# Fitting an antibody to a cyanobacterial DUF3104 domain

A tryptophan at the end of an acidic loop is the landmark of this site on a DUF3104 domain-containing protein from Cyanobacteriota. The binder is an antibody Fv, with residues numbered sequentially along VH and VL. All structures and binding effects here are computed, not measured, and may be mistaken.

Target: MPPIFLSVKAGMTVICGSTETDDWWMADVIHVDGGARNPGVPTLFQVADVDDGTVRWICADLVTHIVPRV

Starting design: VH: EVQLQQSGAELVRPGASVKLSCTASGFTVSSYVMHWVKQRPEQGLEWIGRINTRYGFIRYAPKFQDKATITADTSSNTAYLQLSSLTSEDTAVYYCTRFYRYRGRRFRYWGQGTTLTVSS VL: DIQMTQTTSSLSASLGDRVTISCRASQDIIKILNWYQQKPDGTVKLLIYYASKLASGVPSRFSGSGSGTDYSLTISNLEQEDIATYFCQQEFSYPVTFGGGTKLEIK

Here is the predicted structure of the unmutated complex.
């Protein structure tokens, strides 16, 4: 099964960290950065924390869920 | 003292527009995410959307996409909810709400609510 | 949209009782669920986040539990100040949705 971060695009909202503990947080994806060897495979995301608005770059594999639209 | 102060009650005619405000005070951070929520007695609580005040990134519930416009003015710490083409279905109490982080603790604050009445 | 259902719209109890309010999601929300208290004057306060975490300043007689689609709020040793309407809310999926509320009264 492909890693969840392969489906992440700018404009989505994602969950970062483990939802089994109290160290997760939710963020809006601003920018998706590809790797030097394979630009089509995301390596970094620029995100904005949905609670306090803090902007940071994170490693793509920190994303554990994409917030679904129903 | 940390608080969200909302604008006063509004009485408006169908077809008009209205702009409600929510001003934050006592918060130590300059950027935040503000949410708007509609409450009617028989329909309960409905999430309208949210805005990231630093980037201007906005999300709306689909039901409100063509009804609501959320904006913010960071210089005055004020978020706005504009409702257009008002009908009786827009009669409700509207709340703003946000998270706040202070000394490592997370809080959720709600404004006092603004009553909007749409009548002819 | 994820529908949040609180099947009990009104609940009557005595001081000192233990009451449980239920909330069901139409799909798994992985514990990304809040409980709110709305007092009769309209004031809204967060009680529980992440299904079971007690918010700052909330009395320990409040507790939350659940996973998957089924969640509950428990109030032990009911006090007069607990007269309010209680709402669950999911934040896992957009749009954010709320349960219909459970009004708690003291008989």
């Amino acid at each position: 099964m492909p890693p969840i971060f392969l489906s992440v695009k700018a404009g989505m909202t994602v969950i970062c960290g483990s939802t089994e503990t109290d160290d997760w947080w939710m963020a809006d994806v601003i920018h998706v950065d590809g790797g030097a060897r394979n630009p089509g495979v995301p390596t970094l995301f620029q995100v904005a924390d949905v609670d306090d608005g803090t902007v940071r770059w994170i490693c793509a594999d920190l994303v554990t869920h994409i917030v679904p639209r129903v | 003292e940390v608080q969200l102060q909302q604008s006063g009650a509004e009485l408006v005619r169908p077809g008009a527009s209205v702009k409600l405000s929510c001003t934050a005070s006592g918060f130590t951070v300059s950027s935040y995410v503000m949410h708007w929520v509609k409450q009617r007695p028989e329909q309960g609580l409905e999430w309208i959307g949210r805005i990231n005040t630093r980037y201007g990134f906005i999300r709306y519930a689909p039901k409100f996409q063509d009804k609501a416009t959320i904006t913010a003015d960071t210089s005055s710490n004020t978020a706005y909810l504009q409702l257009s083409s008002l009908t009786s279905e827009d009669t409700a109490v509207y709340y703003c709400t946000r998270f706040y982080r202070y000394r490592g603790r997370r809080f959720r604050y709600w404004g006092q609510g603004t009553t909007l009445t749409v009548s002819s | 949209d994820i529908q949040m259902t609180q099947t009990t719209s009104s609940l009557s109890a005595s001081l000192g009782d233990r009451v449980t309010i239920s909330c069901r999601a139409s799909q798994d929300i992985i514990k990304i669920l809040n409980w709110y208290q709305q007092k009769p004057d309209g004031t809204v306060k967060l009680l529980i986040y992440y299904a079971s975490k007690l918010a700052s300043g909330v009395p320990s007689r409040f507790s939350g539990s659940g996973s998957g689609t089924d969640y509950s709020l428990t109030i032990s040793n009911l006090e007069q100040e607990d007269i309010a309407t209680y709402f669950c809310q999911q934040e896992f999926s957009y749009p954010v949705t709320f349960g219909g509320g459970t009004k708690l009264e003291i008989k």

## CDR-L1, CDR-H2 and other antibody loops

Problem 1. Is I to G at position 30 of VL a downgrade from the starting design?

Solution. Yes, a predicted downgrade. The mutation strips a hydrophobic side chain from CDR-L1. Neither version settles into a reliable pose, so contacts cannot explain the difference. I30 stays.

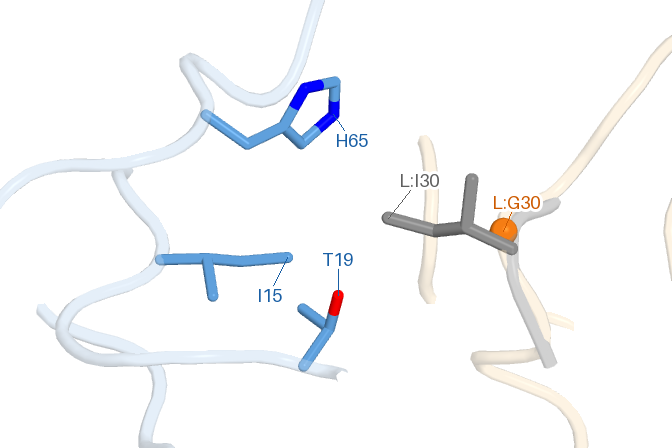
VL I to G at position 30 near target I15, T19 and H65, with the old side chain gray, the new one orange and the target's residues blue. Here and below, any dashes link polar atoms that lie close in one sampled model; the text follows the consensus of the predictions, so the two can differ.

Problem 2. Does Y to S at position 55 of VH favour or disfavour binding?

Solution. It favours predicted binding and is carried forward. A credible pose emerges, with this CDR-H2 serine against target I30. The small side chain may suit this particular placement, which need not make it a general preference.

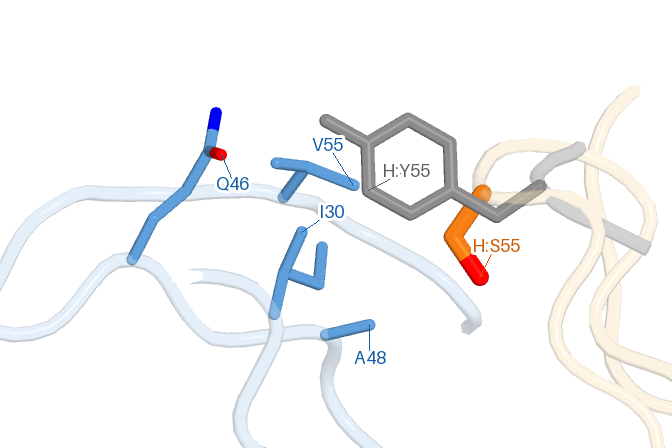
VH Y to S at position 55, with target I30, Q46, A48 and V55.

Problem 3. Is F to N at position 57 of VH harmful or helpful to the complex?

Solution. Very harmful, in the prediction. The CDR-H2 phenylalanine rests on target D28, V29 and I30, and with asparagine the pose becomes uncertain. A small polar amide probably cannot replace the ring's broad nonpolar face. F57 stays.

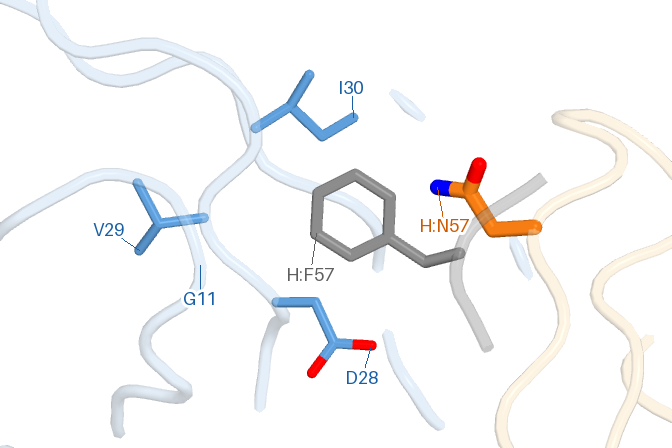
VH F to N at position 57, with target D28, V29 and I30.

Problem 4. Take VH S to D at position 31, with VL I to T at position 32 and Y to I at position 94. Is this a downgrade from the best design so far?

Solution. Yes, a computed downgrade, so it is dropped. Beforehand, S31 (CDR-H1) grazes target D52, I32 (CDR-L1) lies on target W24 and M26, and Y94 (CDR-L3) meets target T13 and V67 while its backbone bonds to P68 and V70. Afterwards no pose is dependable. Charge repulsion or lost packing could be responsible, but the mutations cannot be separated.

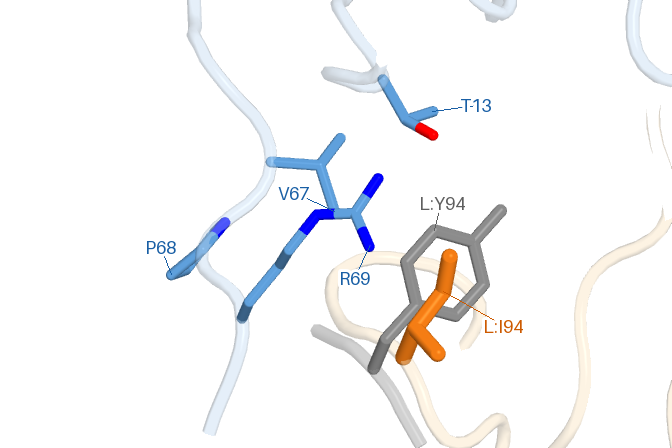
VL Y to I at position 94, with target T13, V67, P68 and R69.

Problem 5. Does I to N at position 32 of VL, alone, favour or disfavour binding?

Solution. It disfavours predicted binding. Isoleucine covers target W24 and M26, whereas asparagine leaves the placement unresolved. Those greasy side chains appear to need a nonpolar partner, which also fits the threonine in round 4. I32 stays.

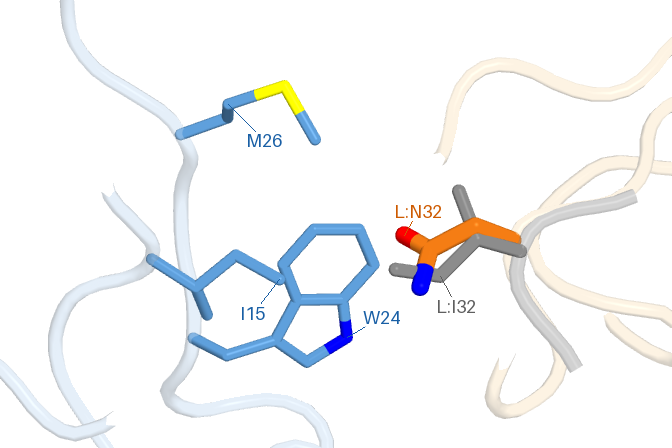
VL I to N at position 32, with target I15, W24 and M26.

## Around the target's D51 and D52 loop

Problem 6. Are VH V to A at position 33 and VL Q to Y at position 27 together harmful or helpful?

Solution. Helpful, as modelled, and both are kept. In CDR-H1, valine leans on target V50, while alanine meets target D51 and hydrogen-bonds to it backbone to backbone. In CDR-L1, glutamine has no lasting partner, while tyrosine lies against target P68 and V70. A closer VH approach and added aromatic packing are both plausible causes.

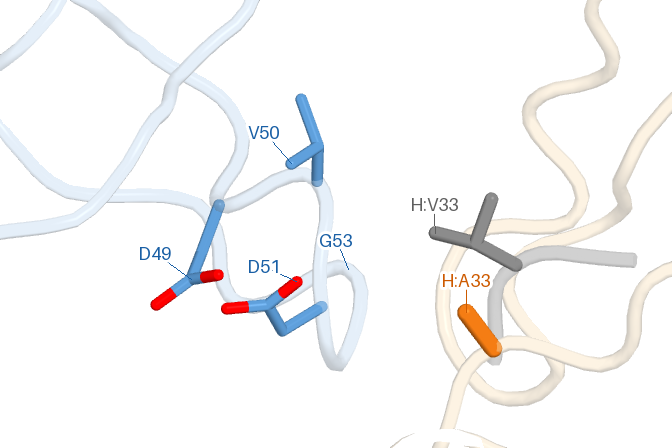
VH V to A at position 33, with target D49, V50, D51 and G53.

Problem 7. Should Y to I at position 32 of VH be considered a downgrade?

Solution. No, essentially a lateral move in the prediction. The CDR-H1 tyrosine only brushes target D51 and D52, and isoleucine makes no lasting contact. Other contacts come and go, suggesting little depends on this ring. Y32 stays.

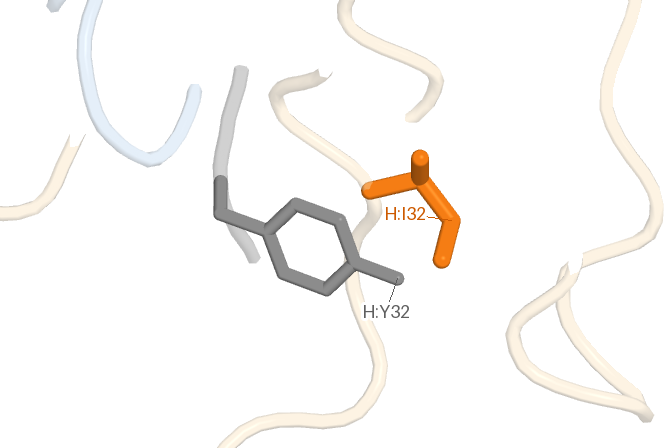
VH Y to I at position 32, with the old binder laid onto the new pose and no target residue close enough to draw.

Problem 8. Does F to H at position 99 of VH favour or disfavour binding?

Solution. It is predicted to do neither. The CDR-H3 phenylalanine touches target D51, and histidine does not. The binder shifts, losing the VH A33 bond to D51 but pairing VH R101 with target D22, so the changes may cancel. F99 stays.

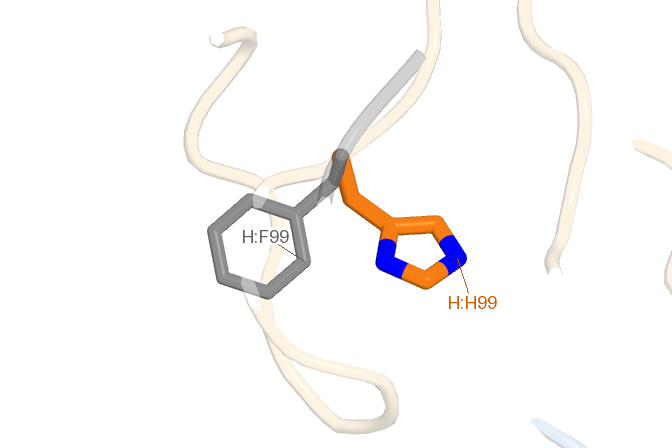
VH F to H at position 99, with the old binder laid onto the new pose and no target residue close enough to draw.

Problem 9. Is VH N to D at position 52, with VL Y to N at position 50 and E to G at position 91, harmful or helpful?

Solution. Harmful, by computation, and discarded. The CDR-H2 asparagine bonds to the backbone of target D49 and V50; in the shifted pose, aspartate instead puts negative charge beside target D52. The CDR-L2 tyrosine holds target T19 and W24, while its replacement only skims D22. Position 91 (CDR-L3) is marginal either way. Repulsion and lost packing may both contribute.

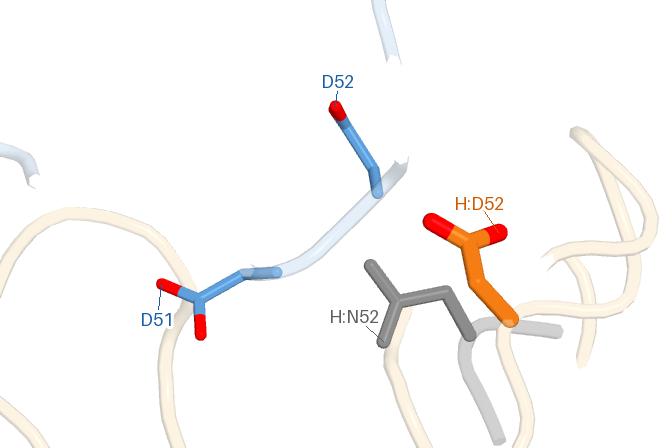
VH N to D at position 52 beside target D51 and D52, with the old binder laid onto the new pose.

## VL and the target's C-terminal stretch

Problem 10. In VL, take Y to L at position 27, I to S at position 30 and Y to I at position 94. Is this a downgrade?

Solution. Yes, a modelled downgrade, and none is kept. Leucine gives up the packing on target P68 and V70, and serine scarcely reaches target H65, where isoleucine rests. I94 gains contacts along target V67 to V70 that the tyrosine lacks in this design. The CDR-L1 losses may outweigh that gain, though VH contacts also change.

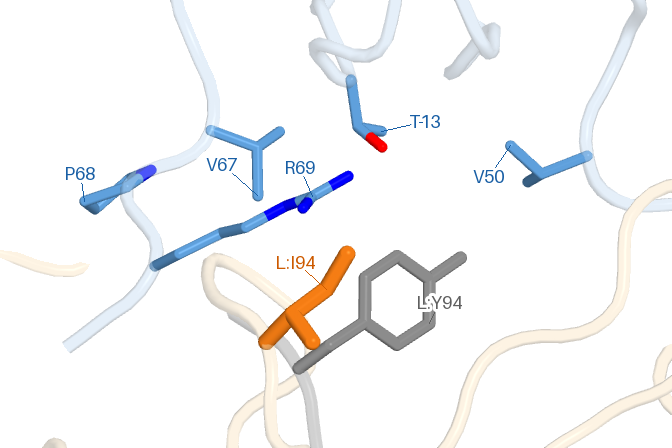
VL Y to I at position 94, with target T13, V50, V67, P68 and R69.

Problem 11. Does F to R at position 92 of VL favour or disfavour binding?

Solution. It disfavours predicted binding. The CDR-L3 phenylalanine sits against target I15 and P68, and arginine trades this for a hydrogen bond to the backbone of target I66. That seems poor compensation for uncovering a hydrophobic patch. F92 stays.

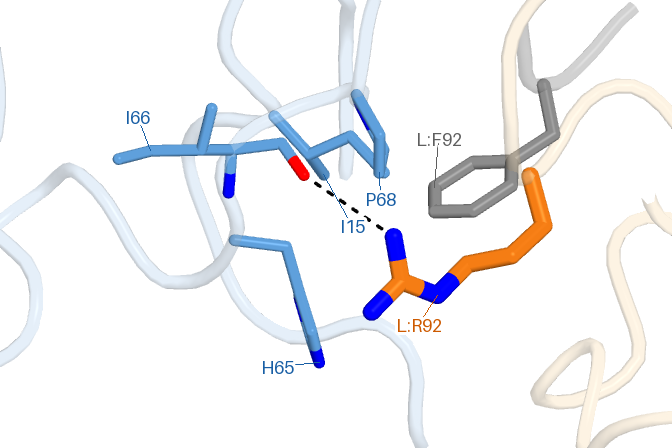
VL F to R at position 92, with target I15, H65, I66 and P68.

## CDR-H3, CDR-H2 and the acidic loops

Problem 12. Is G to M at position 104 of VH harmful or helpful?

Solution. Helpful, in the model, and carried forward. Glycine in CDR-H3 hardly reaches target D22, whereas methionine packs against D22 and W24, its flexible nonpolar chain plausibly suiting the indole. The pose also moves: VH A33 releases target D51, and VH R50 forms a salt bridge with it.

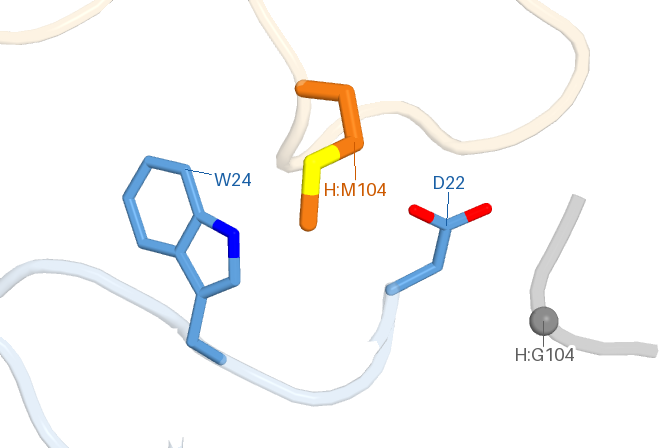
VH G to M at position 104 beside target D22 and W24, with the old binder laid onto the new pose.

Problem 13. Is VH R to K at position 103, with VL I to N at position 32, a downgrade?

Solution. Yes, a severe predicted downgrade, and no trustworthy pose remains. R103 (CDR-H3) lies on target W25 and D51 and forms salt bridges with D49 and D52, despite the nearby positive R56. VL I32 covers target T19 and W24. Lysine may not reproduce arginine's broad, flat charged group, but the asparagine is already unfavourable alone in round 5, so lysine's share is unknown. Both are rejected.

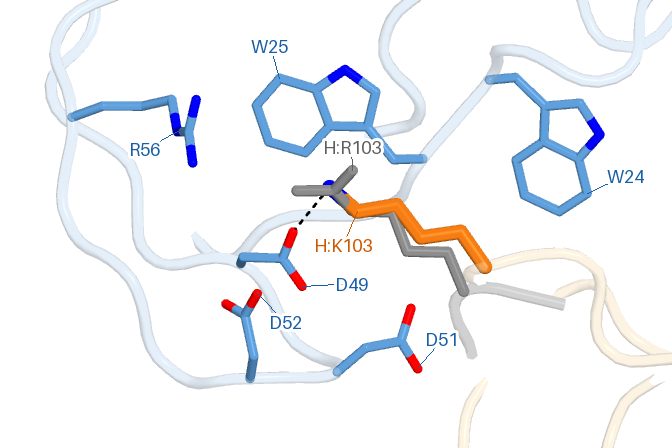
VH R to K at position 103, with target W25, D49, D51, D52 and R56.

Problem 14. Does S to Y at position 55 of VH favour or disfavour binding?

Solution. Neither, as computed, so serine stays. Tyrosine turns a glancing contact with target D52 into packing, while VL I32 loses target T19. Position 55 now faces a different surface from round 2, which may explain why serine's advantage has gone.

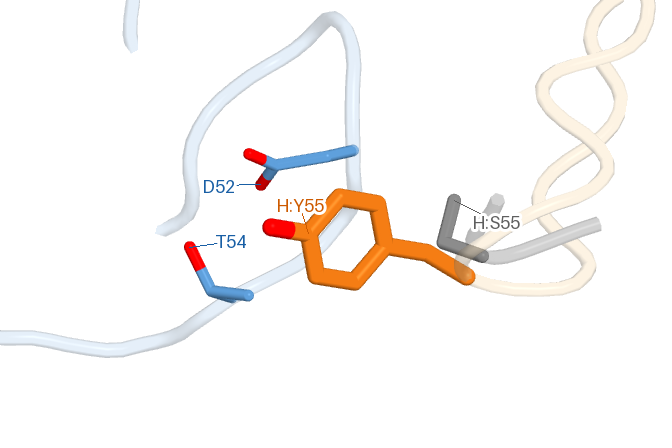
VH S to Y at position 55, with target D52 and T54.

Problem 15. Is R to N at position 101 of VH harmful or helpful?

Solution. Neither; the prediction is roughly neutral. The CDR-H3 arginine bonds to the backbone of target D22, and asparagine makes no steady contact. That bond therefore seems dispensable, though R101 stays.

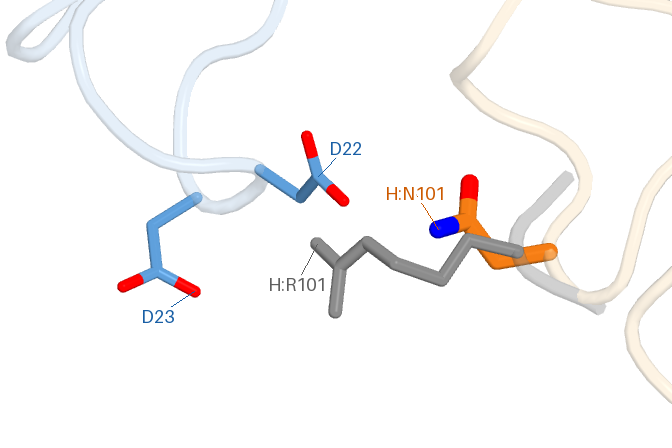
VH R to N at position 101, with target D22 and D23.

Problem 16. In VH, are Y to S at position 100 and M to G at position 104 together a downgrade?

Solution. Yes, a predicted downgrade, and both are dropped. In CDR-H3, serine loses tyrosine's faint touch on target D22. Glycine makes a backbone hydrogen bond to target D51 but gives up methionine's packing on D22 and W24. Round 12 suggests that losing methionine is the likelier cause.

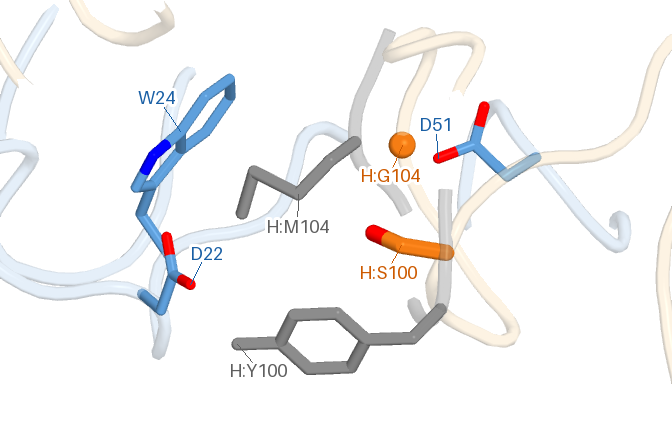
VH Y to S at position 100 and M to G at position 104, with target D22, W24 and D51.

Problem 17. In VH, take R to K at position 50, N to T at position 52 and S to Y at position 55. Do they favour or disfavour binding?

Solution. They favour predicted binding, and all are kept. In CDR-H2, lysine preserves arginine's salt bridge and packing with target D51, though not its backbone bond. Threonine bonds to the D51 backbone as asparagine does. Tyrosine reaches target D52 and T54, where serine only grazes D52. Since tyrosine alone is neutral in round 14, the gain presumably needs at least one of the other mutations.

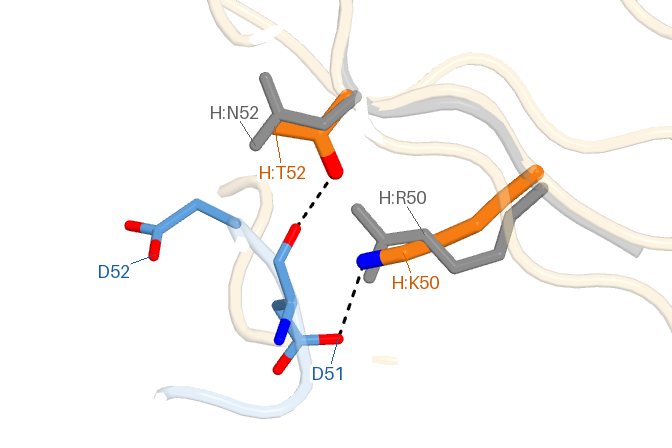
VH R to K at position 50 and N to T at position 52, with target D51 and D52.

Problem 18. Is Y to R at position 102 of VH harmful or helpful?

Solution. Strongly harmful, in the prediction. The CDR-H3 tyrosine packs against target D51 and D52 and hydrogen-bonds to D52. Arginine only brushes D51, and VH R103 loses its salt bridge to D52. Even beside acids, the ring's fit apparently matters more than extra positive charge. Y102 stays.

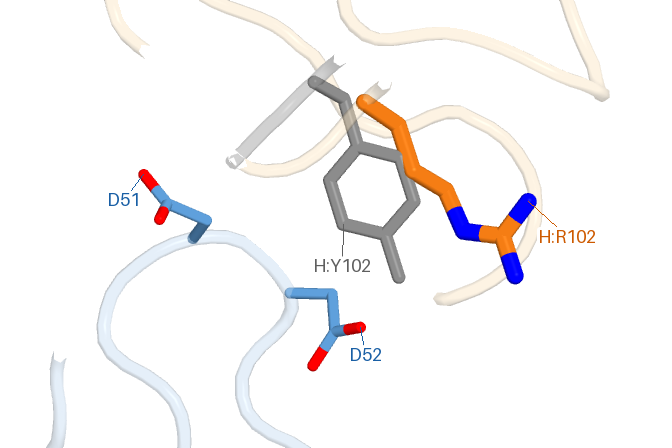
VH Y to R at position 102, with target D51 and D52.

## The whole interface

The best design comes from round 17. It has a confident modelled interface and is predicted to bind far better than the start. It carries VH A33, K50, T52 and M104 and VL Y27, with VH position 55 back at its original tyrosine.

Final design: VH: EVQLQQSGAELVRPGASVKLSCTASGFTVSSYAMHWVKQRPEQGLEWIGKITTRYGFIRYAPKFQDKATITADTSSNTAYLQLSSLTSEDTAVYYCTRFYRYRMRRFRYWGQGTTLTVSS VL: DIQMTQTTSSLSASLGDRVTISCRASYDIIKILNWYQQKPDGTVKLLIYYASKLASGVPSRFSGSGSGTDYSLTISNLEQEDIATYFCQQEFSYPVTFGGGTKLEIK

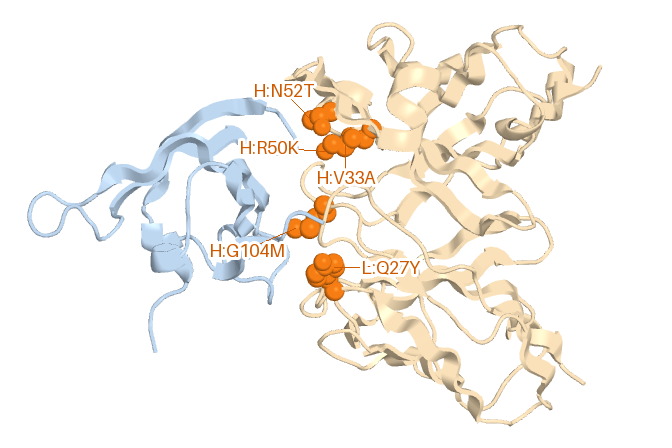
The final complex, with the target pale blue, the binder pale orange and side chains that differ from the start as orange spheres.

The predictions favour positive charges placed against the target's acids: VH K50 and R105 at D51, R103 at D49 and D52, and R106 at D22, although R105 and R106 are never varied. The target's V50 to G53 loop also wants aromatic cover from VH F57 and Y102, and a neutral hydrogen-bonding residue at VH 52.

Elsewhere they favour nonpolar packing: VH M104 and VL I32 on target W24, VL I30 on H65, VL F92 on I15, V67 and P68, and VL Y27 on V70. VH positions 32, 99 and 101 tolerate the mutations tried, while the preference at VH 55 depends on context.

The predictions argue against polar replacements at VH 57 or VL 32, against arginine in place of the rings at VH 102 or VL 92 and, less certainly, against aspartates facing the target's acidic loop.